Biochemist: The target is the flagellar secretion chaperone FliS from Thermodesulfobacteriales: MALATYKQVETTTFTDKGWILLKLYEGLLESVRMATKAILAGNMAEKGRHLTKAIAIVGELNAALDRNLQEELVANLEGLYLFIQQELTWANLKNEVSHLKNVEKVLNILYEAWKEAVKQERKAEKENE

The starting antibody Fv is: VH: QVQLQQSGAELVKPGASVKLSCKASGYTFTDSSIYWVKQRPGQGLEWIGEINPLNGNTNFNEKFKSKATLTVDKSSSTAYMQLSSLTSEDSAVYYCTRMGAKGYWGQGTLVTVSA VL: DIQMTQSPASLSVSVGETVTITCRASENINNLLAWYQQKQGKSPQLLVYAAILLGDGVPSRFSGSGSGTQYSLKINSLQSEDFGSYYCQHMHNEPWTFGGGTKLEIK

Folding the sequences together gives this model.
Amino acid sequence: MALATYKQVETTTFTDKGWILLKLYEGLLESVRMATKAILAGNMAEKGRHLTKAIAIVGELNAALDRNLQEELVANLEGLYLFIQQELTWANLKNEVSHLKNVEKVLNILYEAWKEAVKQERKAEKENE
Amino acid sequence: QVQLQQSGAELVKPGASVKLSCKASGYTFTDSSIYWVKQRPGQGLEWIGEINPLNGNTNFNEKFKSKATLTVDKSSSTAYMQLSSLTSEDSAVYYCTRMGAKGYWGQGTLVTVSA
Amino acid sequence: DIQMTQSPASLSVSVGETVTITCRASENINNLLAWYQQKQGKSPQLLVYAAILLGDGVPSRFSGSGSGTQYSLKINSLQSEDFGSYYCQHMHNEPWTFGGGTKLEIK
Repeated sequence: MALATYKQVETTTFTDKGWILLKLYEGLLESVRMATKAILAGNMAEKGRHLTKAIAIVGELNAALDRNLQEELVANLEGLYLFIQQELTWANLKNEVSHLKNVEKVLNILYEAWKEAVKQERKAEKENE
Repeated sequence: QVQLQQSGAELVKPGASVKLSCKASGYTFTDSSIYWVKQRPGQGLEWIGEINPLNGNTNFNEKFKSKATLTVDKSSSTAYMQLSSLTSEDSAVYYCTRMGAKGYWGQGTLVTVSA
Repeated sequence: DIQMTQSPASLSVSVGETVTITCRASENINNLLAWYQQKQGKSPQLLVYAAILLGDGVPSRFSGSGSGTQYSLKINSLQSEDFGSYYCQHMHNEPWTFGGGTKLEIK
């Protein structure tokens, strides 16, 4: 499934890799929304803080990809993260919220896809118990 | 629903100037830059430049830097492009656009430069 | 400036065929690539952004692919409304340059 594109951290806890991924996306979306508000308010310090956080989260998502699996899907995800990183950079340089709206659109597409993948994984786990 | 409504066709003489307009509606005008694109008949598309309505900042393709001047009027949500010292090479359709994931294009303005 | 080399320049095809249009960038553009469709006498319309994501309302018979310097637009099961011109564009750094276009004609 799509969750296999991320590196598995072996543990005996039932910490769900999918749950962690969803929380990263939620934090990323929140940081982007807060940066949007900061740009519109002319608050450059808050803009910088929220964009730094957003860039860091995208970096974590990109670094966590398991590049030994499903090369096309991994390449597509890496490409989308590169797109997001460039848009975040342009929003910062240009103070242009449309770049952040592009990021939100892509993130929402990915987030909804991951939510469905996590839902399918949980269903499969229950059927095997 | 985003719309970019462009001004009507122009027939002008060489050496003259023309000012094209692009009226935006359906979104907050200061959220996005307006981009201008040239298309000559039977040829491809060329990016001319952009203007950020929030702060008035412009960026140009170096090829067009001395040809085009970009301005905005925030109160009317309208972007303008002035083309100066017109020659036959300037005969084209000119588009305004919001590029990117939510990109919309105006309908284009035909400029014909004829002696 | 980044040069975008698009091929083929033109293609004559029948309804129902599958076509692939390619676009090569002179340097890595990090998937910052869009595809546009321009029907005769109309303005360009967005088909694909971020190399692989469909624009709003774009039929699923369109798909984008590629990375680095090599990108493709695929049209499965060509429909009569699909003929026109197709352009790629990078948005990596300014100036944002376009490919030369591909004219898709119905046979």

Structural biologist: Every structure and binding outcome here is a computer prediction, not a measurement.

Biochemist: Numbering sequentially along each chain, L:Leu53 in the light chain's CDR-L2 rests against the target's Leu80 and Val106. Give me a call on L:L53D: keep, cut, or indifferent?

Structural biologist: Cut; predicted binding worsens sharply, and no reliable pose emerges. A carboxylate is probably costly to bury against two hydrophobic side chains. The starting design remains our template.

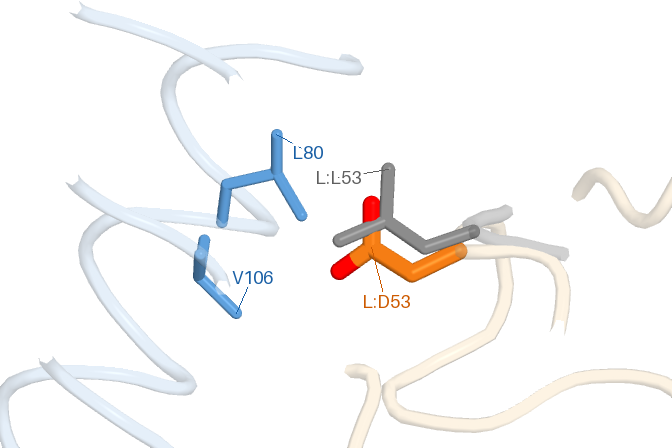
L:L53D overlaid on the template's pose near target Leu80 and Val106, with the old side chain gray, the new one orange and target residues blue. These views use one predicted model apiece and draw its polar contacts as dashes; the text follows the consensus of the predictions, so the two can differ.

Biochemist: In the heavy chain's CDR-H1, H:Asp31 contacts target Val97 and shares a backbone-to-backbone hydrogen bond with Ser98. Does H:D31N help or hurt?

Structural biologist: Neither, by prediction. The similarly sized asparagine preserves both interactions, which suggests that they don't need the negative charge. The template keeps aspartate.

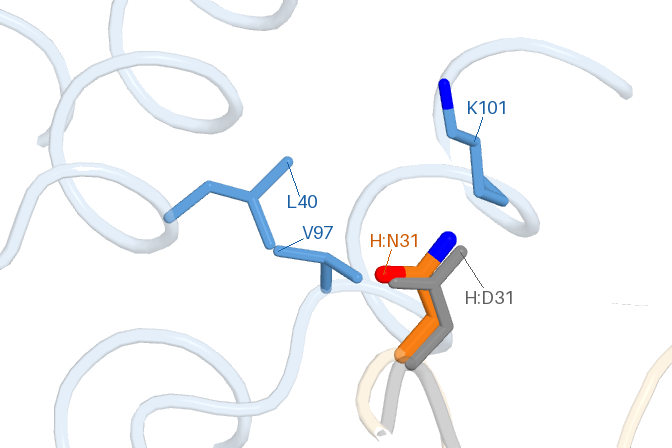
H:D31N with target Leu40, Val97 and Lys101.

Biochemist: H:Asn55 in CDR-H2 only grazes target Lys94. What's the likely effect of H:N55F?

Structural biologist: Likely no real difference in computed binding. The ring settles against target Asn95. Elsewhere, H:Glu50 packs against target Lys94, H:Asn52 hydrogen-bonds to the target's Asn95 backbone, and the L:Met91 backbone bonds to target Trp90. Extra contacts need not bring a net benefit, and this change is left behind.

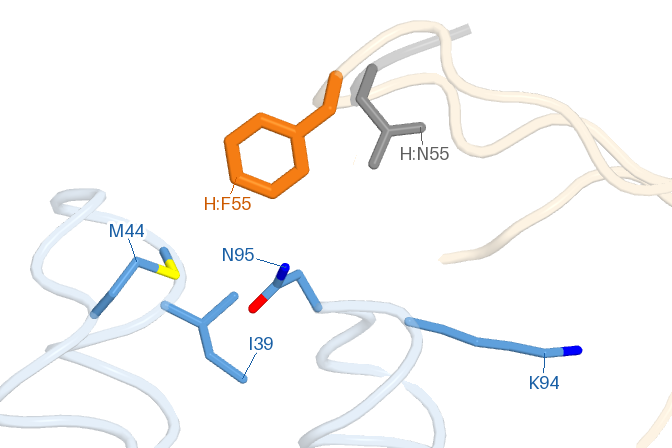
H:N55F with target Ile39, Met44, Lys94 and Asn95.

Biochemist: H:Ser33 in CDR-H1 hydrogen-bonds to target Glu96 through both backbone and side chain. Does H:S33V undermine what the template already does well?

Structural biologist: Yes, it severely undermines predicted binding, leaving no trustworthy pose. Valine has no hydroxyl to offer the carboxylate, and its branched shape may also disturb the backbone bond.

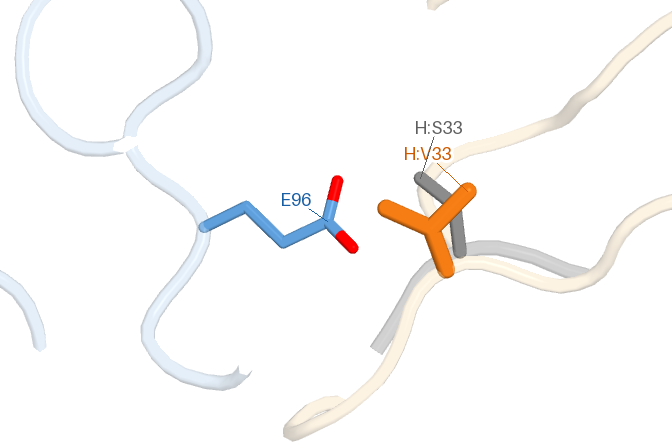
H:S33V overlaid on the template's pose, with target Glu96.

Biochemist: Back to L:Leu53, against target Leu80 and Val106. For the L:L53F mutant, which way does binding move, if at all?

Structural biologist: Steeply downward in the prediction. The complex can't be placed with confidence, but I suspect the ring is too bulky or too flat for this patch. Being hydrophobic is apparently not enough.

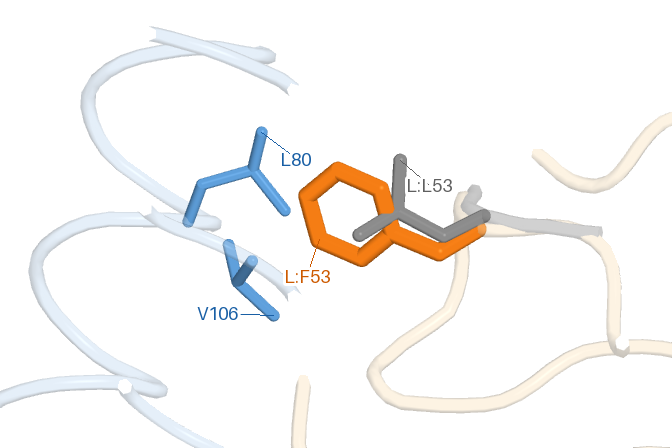
L:L53F overlaid on the template's pose, with target Leu80 and Val106.

Biochemist: L:His92 in CDR-L3 brushes target Gln86 and Trp90. How does L:H92L fare against the template?

Structural biologist: It is predicted to fare far worse, with no dependable pose. Such light contacts don't explain the loss, though histidine's polar ring may suit the neighboring glutamine or support its own loop.

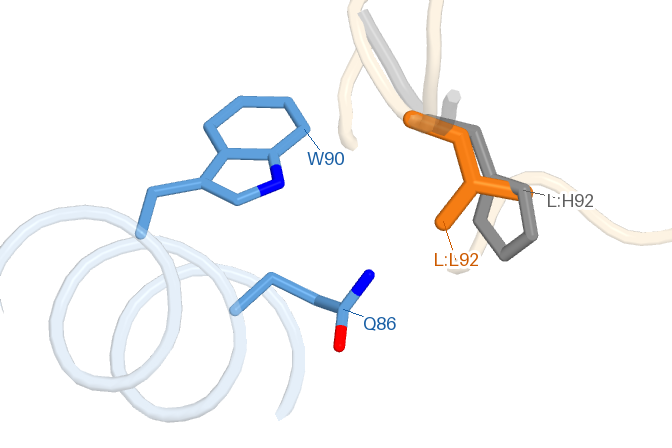
L:H92L overlaid on the template's pose, with target Gln86 and Trp90.

Biochemist: H:Ser32 in CDR-H1 just reaches target Glu96 and Ser98. Your call on H:S32I: keep, cut, or indifferent?

Structural biologist: Cut; modelled binding falls heavily, and the pose is uncertain. This serine lies between two residues that hydrogen-bond to the target, so a bulky, branched replacement could displace both.

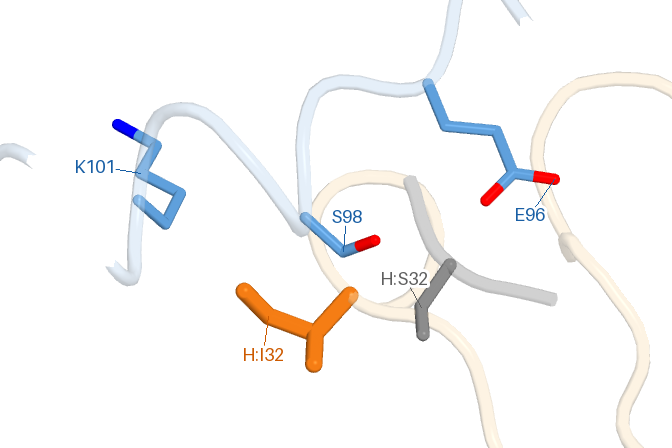
H:S32I with target Glu96, Ser98 and Lys101.

Biochemist: H:S32R puts a positive charge at that same position, near target Glu96. Does it help or hurt?

Structural biologist: It hurts predicted binding badly. There is no credible pose to show a salt bridge, and arginine's size may outweigh any attraction to the glutamate.

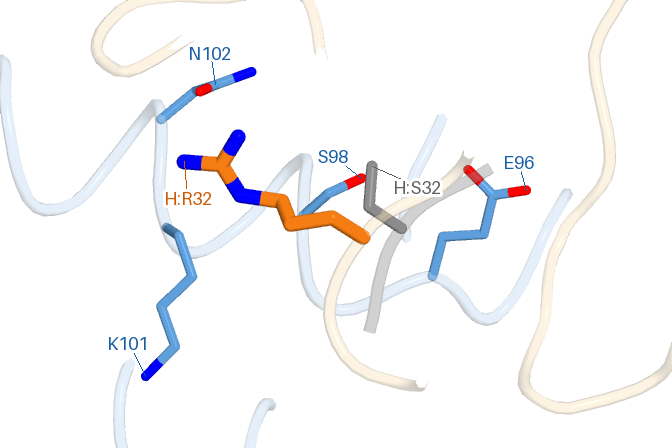
H:S32R with target Glu96, Ser98, Lys101 and Asn102.

Biochemist: Return to H:Asp31, with its contact to target Val97 and backbone bond to Ser98. What's the likely effect of H:D31E?

Structural biologist: Likely a large gain in binding, according to the model. Both interactions persist, and H:Asn52 adds a hydrogen bond to the target's Asn95 backbone. That bond also appears with H:N55F without a net benefit, so the contacts don't really explain the gain. Perhaps the longer side chain positions its charge better. This mutant becomes the template.

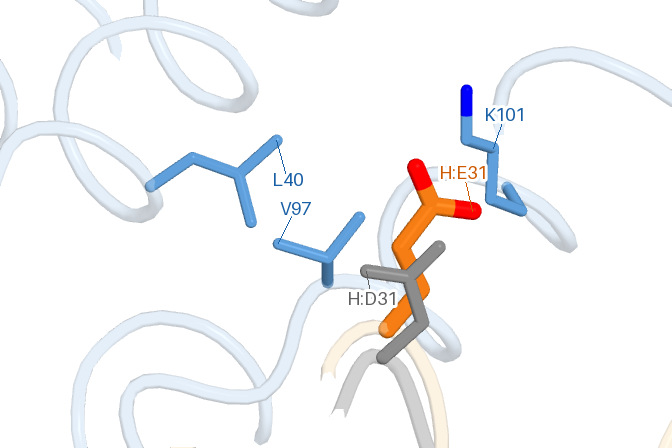
H:D31E with target Leu40, Val97 and Lys101.

Biochemist: L:Asn30 in CDR-L1 leans on target Leu82. Does L:N30H undermine the new template?

Structural biologist: Yes, predicted binding is much weaker. Histidine only skims target Gly79, Leu82 and Phe83, and L:Trp96 loses its packing against target Trp90, although H:Glu31 gains a backbone bond with target Val97. The larger ring may shift how the light chain sits on the helix.

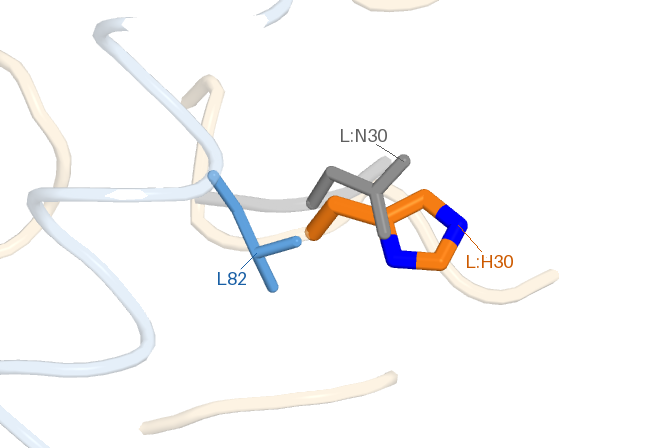
L:N30H with target Leu82.

Biochemist: H:S32L again replaces the serine lightly touching target Glu96 and Ser98. In which direction, if any, does binding go?

Structural biologist: Far downward, as computed, and without a convincing pose. Isoleucine, arginine and leucine differ in shape and charge but all exceed serine in size, so lack of room is the simplest inference.

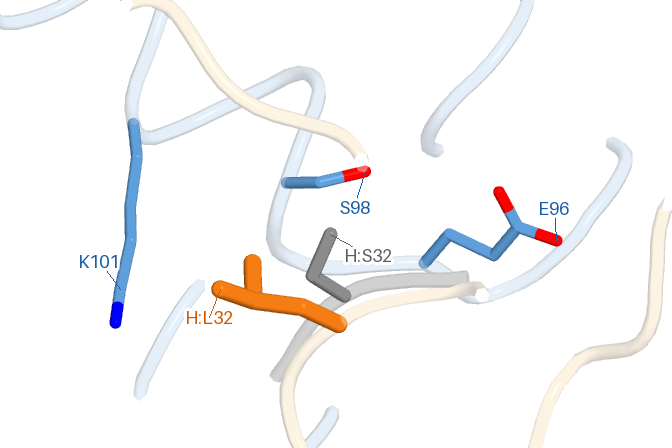
H:S32L with target Glu96, Ser98 and Lys101.

Biochemist: H:Lys102 in CDR-H3 makes only glancing contact with the target's Asn102 and Lys105. How does H:K102F compare with the template?

Structural biologist: It fares better in the prediction. Phenylalanine lies against target Lys101 and Lys105. Their long hydrocarbon stems can accommodate a ring, and removing a positive charge beside them probably helps too. The change joins H:D31E in the template.

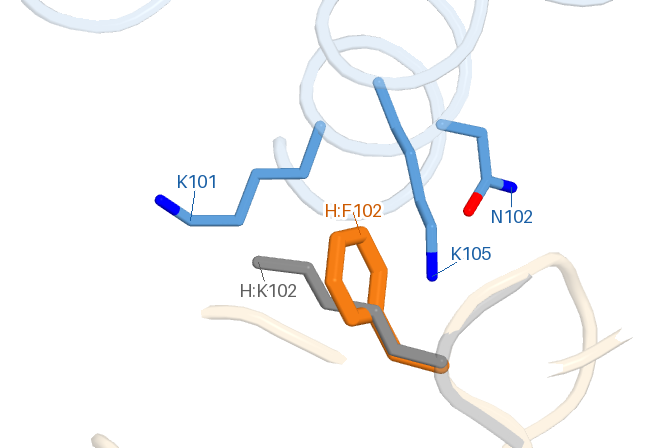
H:K102F with target Lys101, Asn102 and Lys105.

Biochemist: H:Glu50 in CDR-H2 forms a salt bridge with target Lys94 but sits near the like-charged Glu96. Keep, cut, or indifferent on H:E50D?

Structural biologist: Indifferent; expected binding is flat. The shorter aspartate makes no consistent target contact, and H:Ser33 loses its backbone bond to target Glu96. Reduced repulsion may offset the lost attractions. The template keeps glutamate.

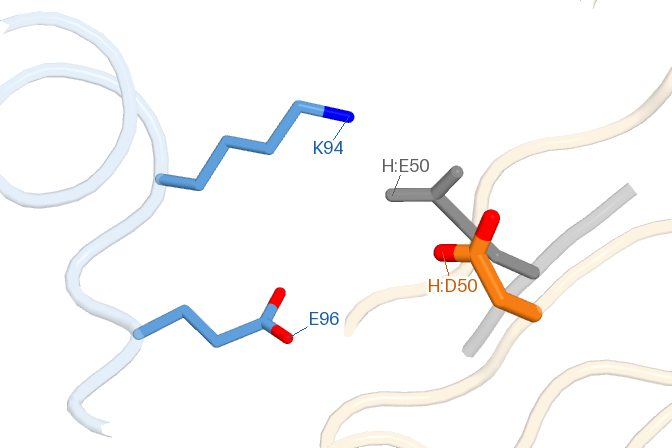
H:E50D with target Lys94 and Glu96.

Biochemist: L:L53P replaces the leucine on target Leu80 and Val106 with proline. Help or hurt?

Structural biologist: It hurts, by prediction. Proline holds on to target Leu80 but not Val106, which L:Tyr49 now contacts. L:Ile52 also comes off target Leu80, and the H:Ser33 backbone bond to target Glu96 disappears. Proline's short reach and constrained backbone probably spoil the loop's fit.

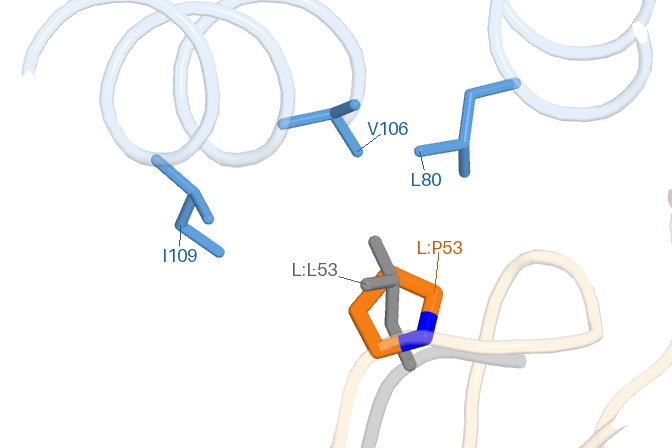
L:L53P with target Leu80, Val106 and Ile109.

Biochemist: L:Leu32 in CDR-L1 sits against target Phe83 and Gln86. What effect would you expect from L:L32M?

Structural biologist: A gain in predicted binding. Methionine keeps both contacts and extends to target Glu87. Meanwhile, L:His92 hydrogen-bonds to target Gln86, and the L:Met91 backbone to target Trp90. The flexible, unbranched side chain may follow the helix better and let CDR-L3 settle in. This change enters the template.

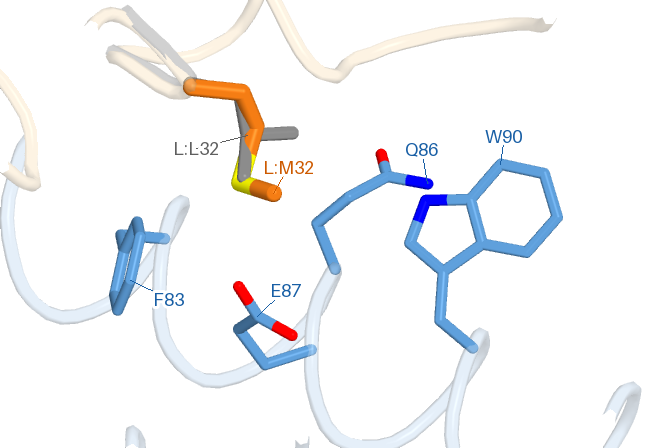
L:L32M with target Phe83, Gln86, Glu87 and Trp90.

Biochemist: Which design is best overall?

Structural biologist: H:D31E/H:K102F/L:L32M, which has a confidently modelled interface and is predicted to bind far better than the starting Fv: VH: QVQLQQSGAELVKPGASVKLSCKASGYTFTESSIYWVKQRPGQGLEWIGEINPLNGNTNFNEKFKSKATLTVDKSSSTAYMQLSSLTSEDSAVYYCTRMGAFGYWGQGTLVTVSA VL: DIQMTQSPASLSVSVGETVTITCRASENINNMLAWYQQKQGKSPQLLVYAAILLGDGVPSRFSGSGSGTQYSLKINSLQSEDFGSYYCQHMHNEPWTFGGGTKLEIK

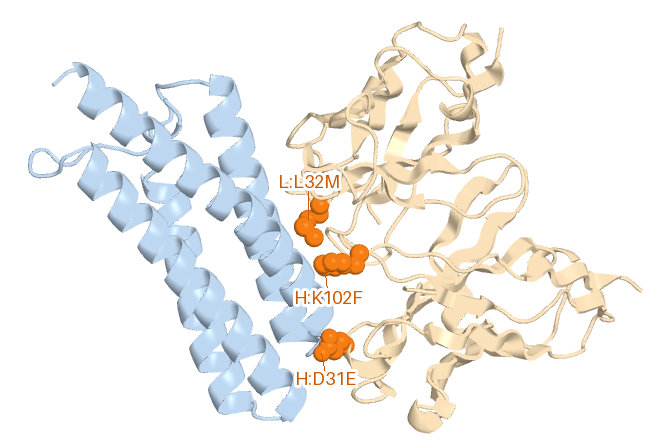
The final complex, with FliS pale blue, the Fv pale orange and the changed side chains as orange spheres.

Biochemist: So what does FliS want from a binder?

Structural biologist: On its helices, the predictions favor well-fitted nonpolar side chains: L:Leu53 on target Leu80 and Val106, L:Met32 along target Phe83, Gln86 and Glu87, L:Trp96 on target Trp90, and H:Phe102 against target Lys101 and Lys105.

Around the target's Asn95–Glu96 loop, they favor polar partners: H:Glu31 over its shorter relatives, a small H:Ser32, and hydrogen bonds from H:Ser33 and H:Asn52. L:Asp56 and L:Glu94 form modelled salt bridges with target Lys105 and Lys94 respectively, though no mutant tests them. H:Glu50 and H:Asn55 each tolerate the one replacement tried.

The predictions argue against bulk at H:Ser32, valine at H:Ser33, histidine at L:Asn30, leucine at L:His92, and aspartate, phenylalanine or proline at L:Leu53. Even a residue that scarcely meets the target may leave little freedom for change.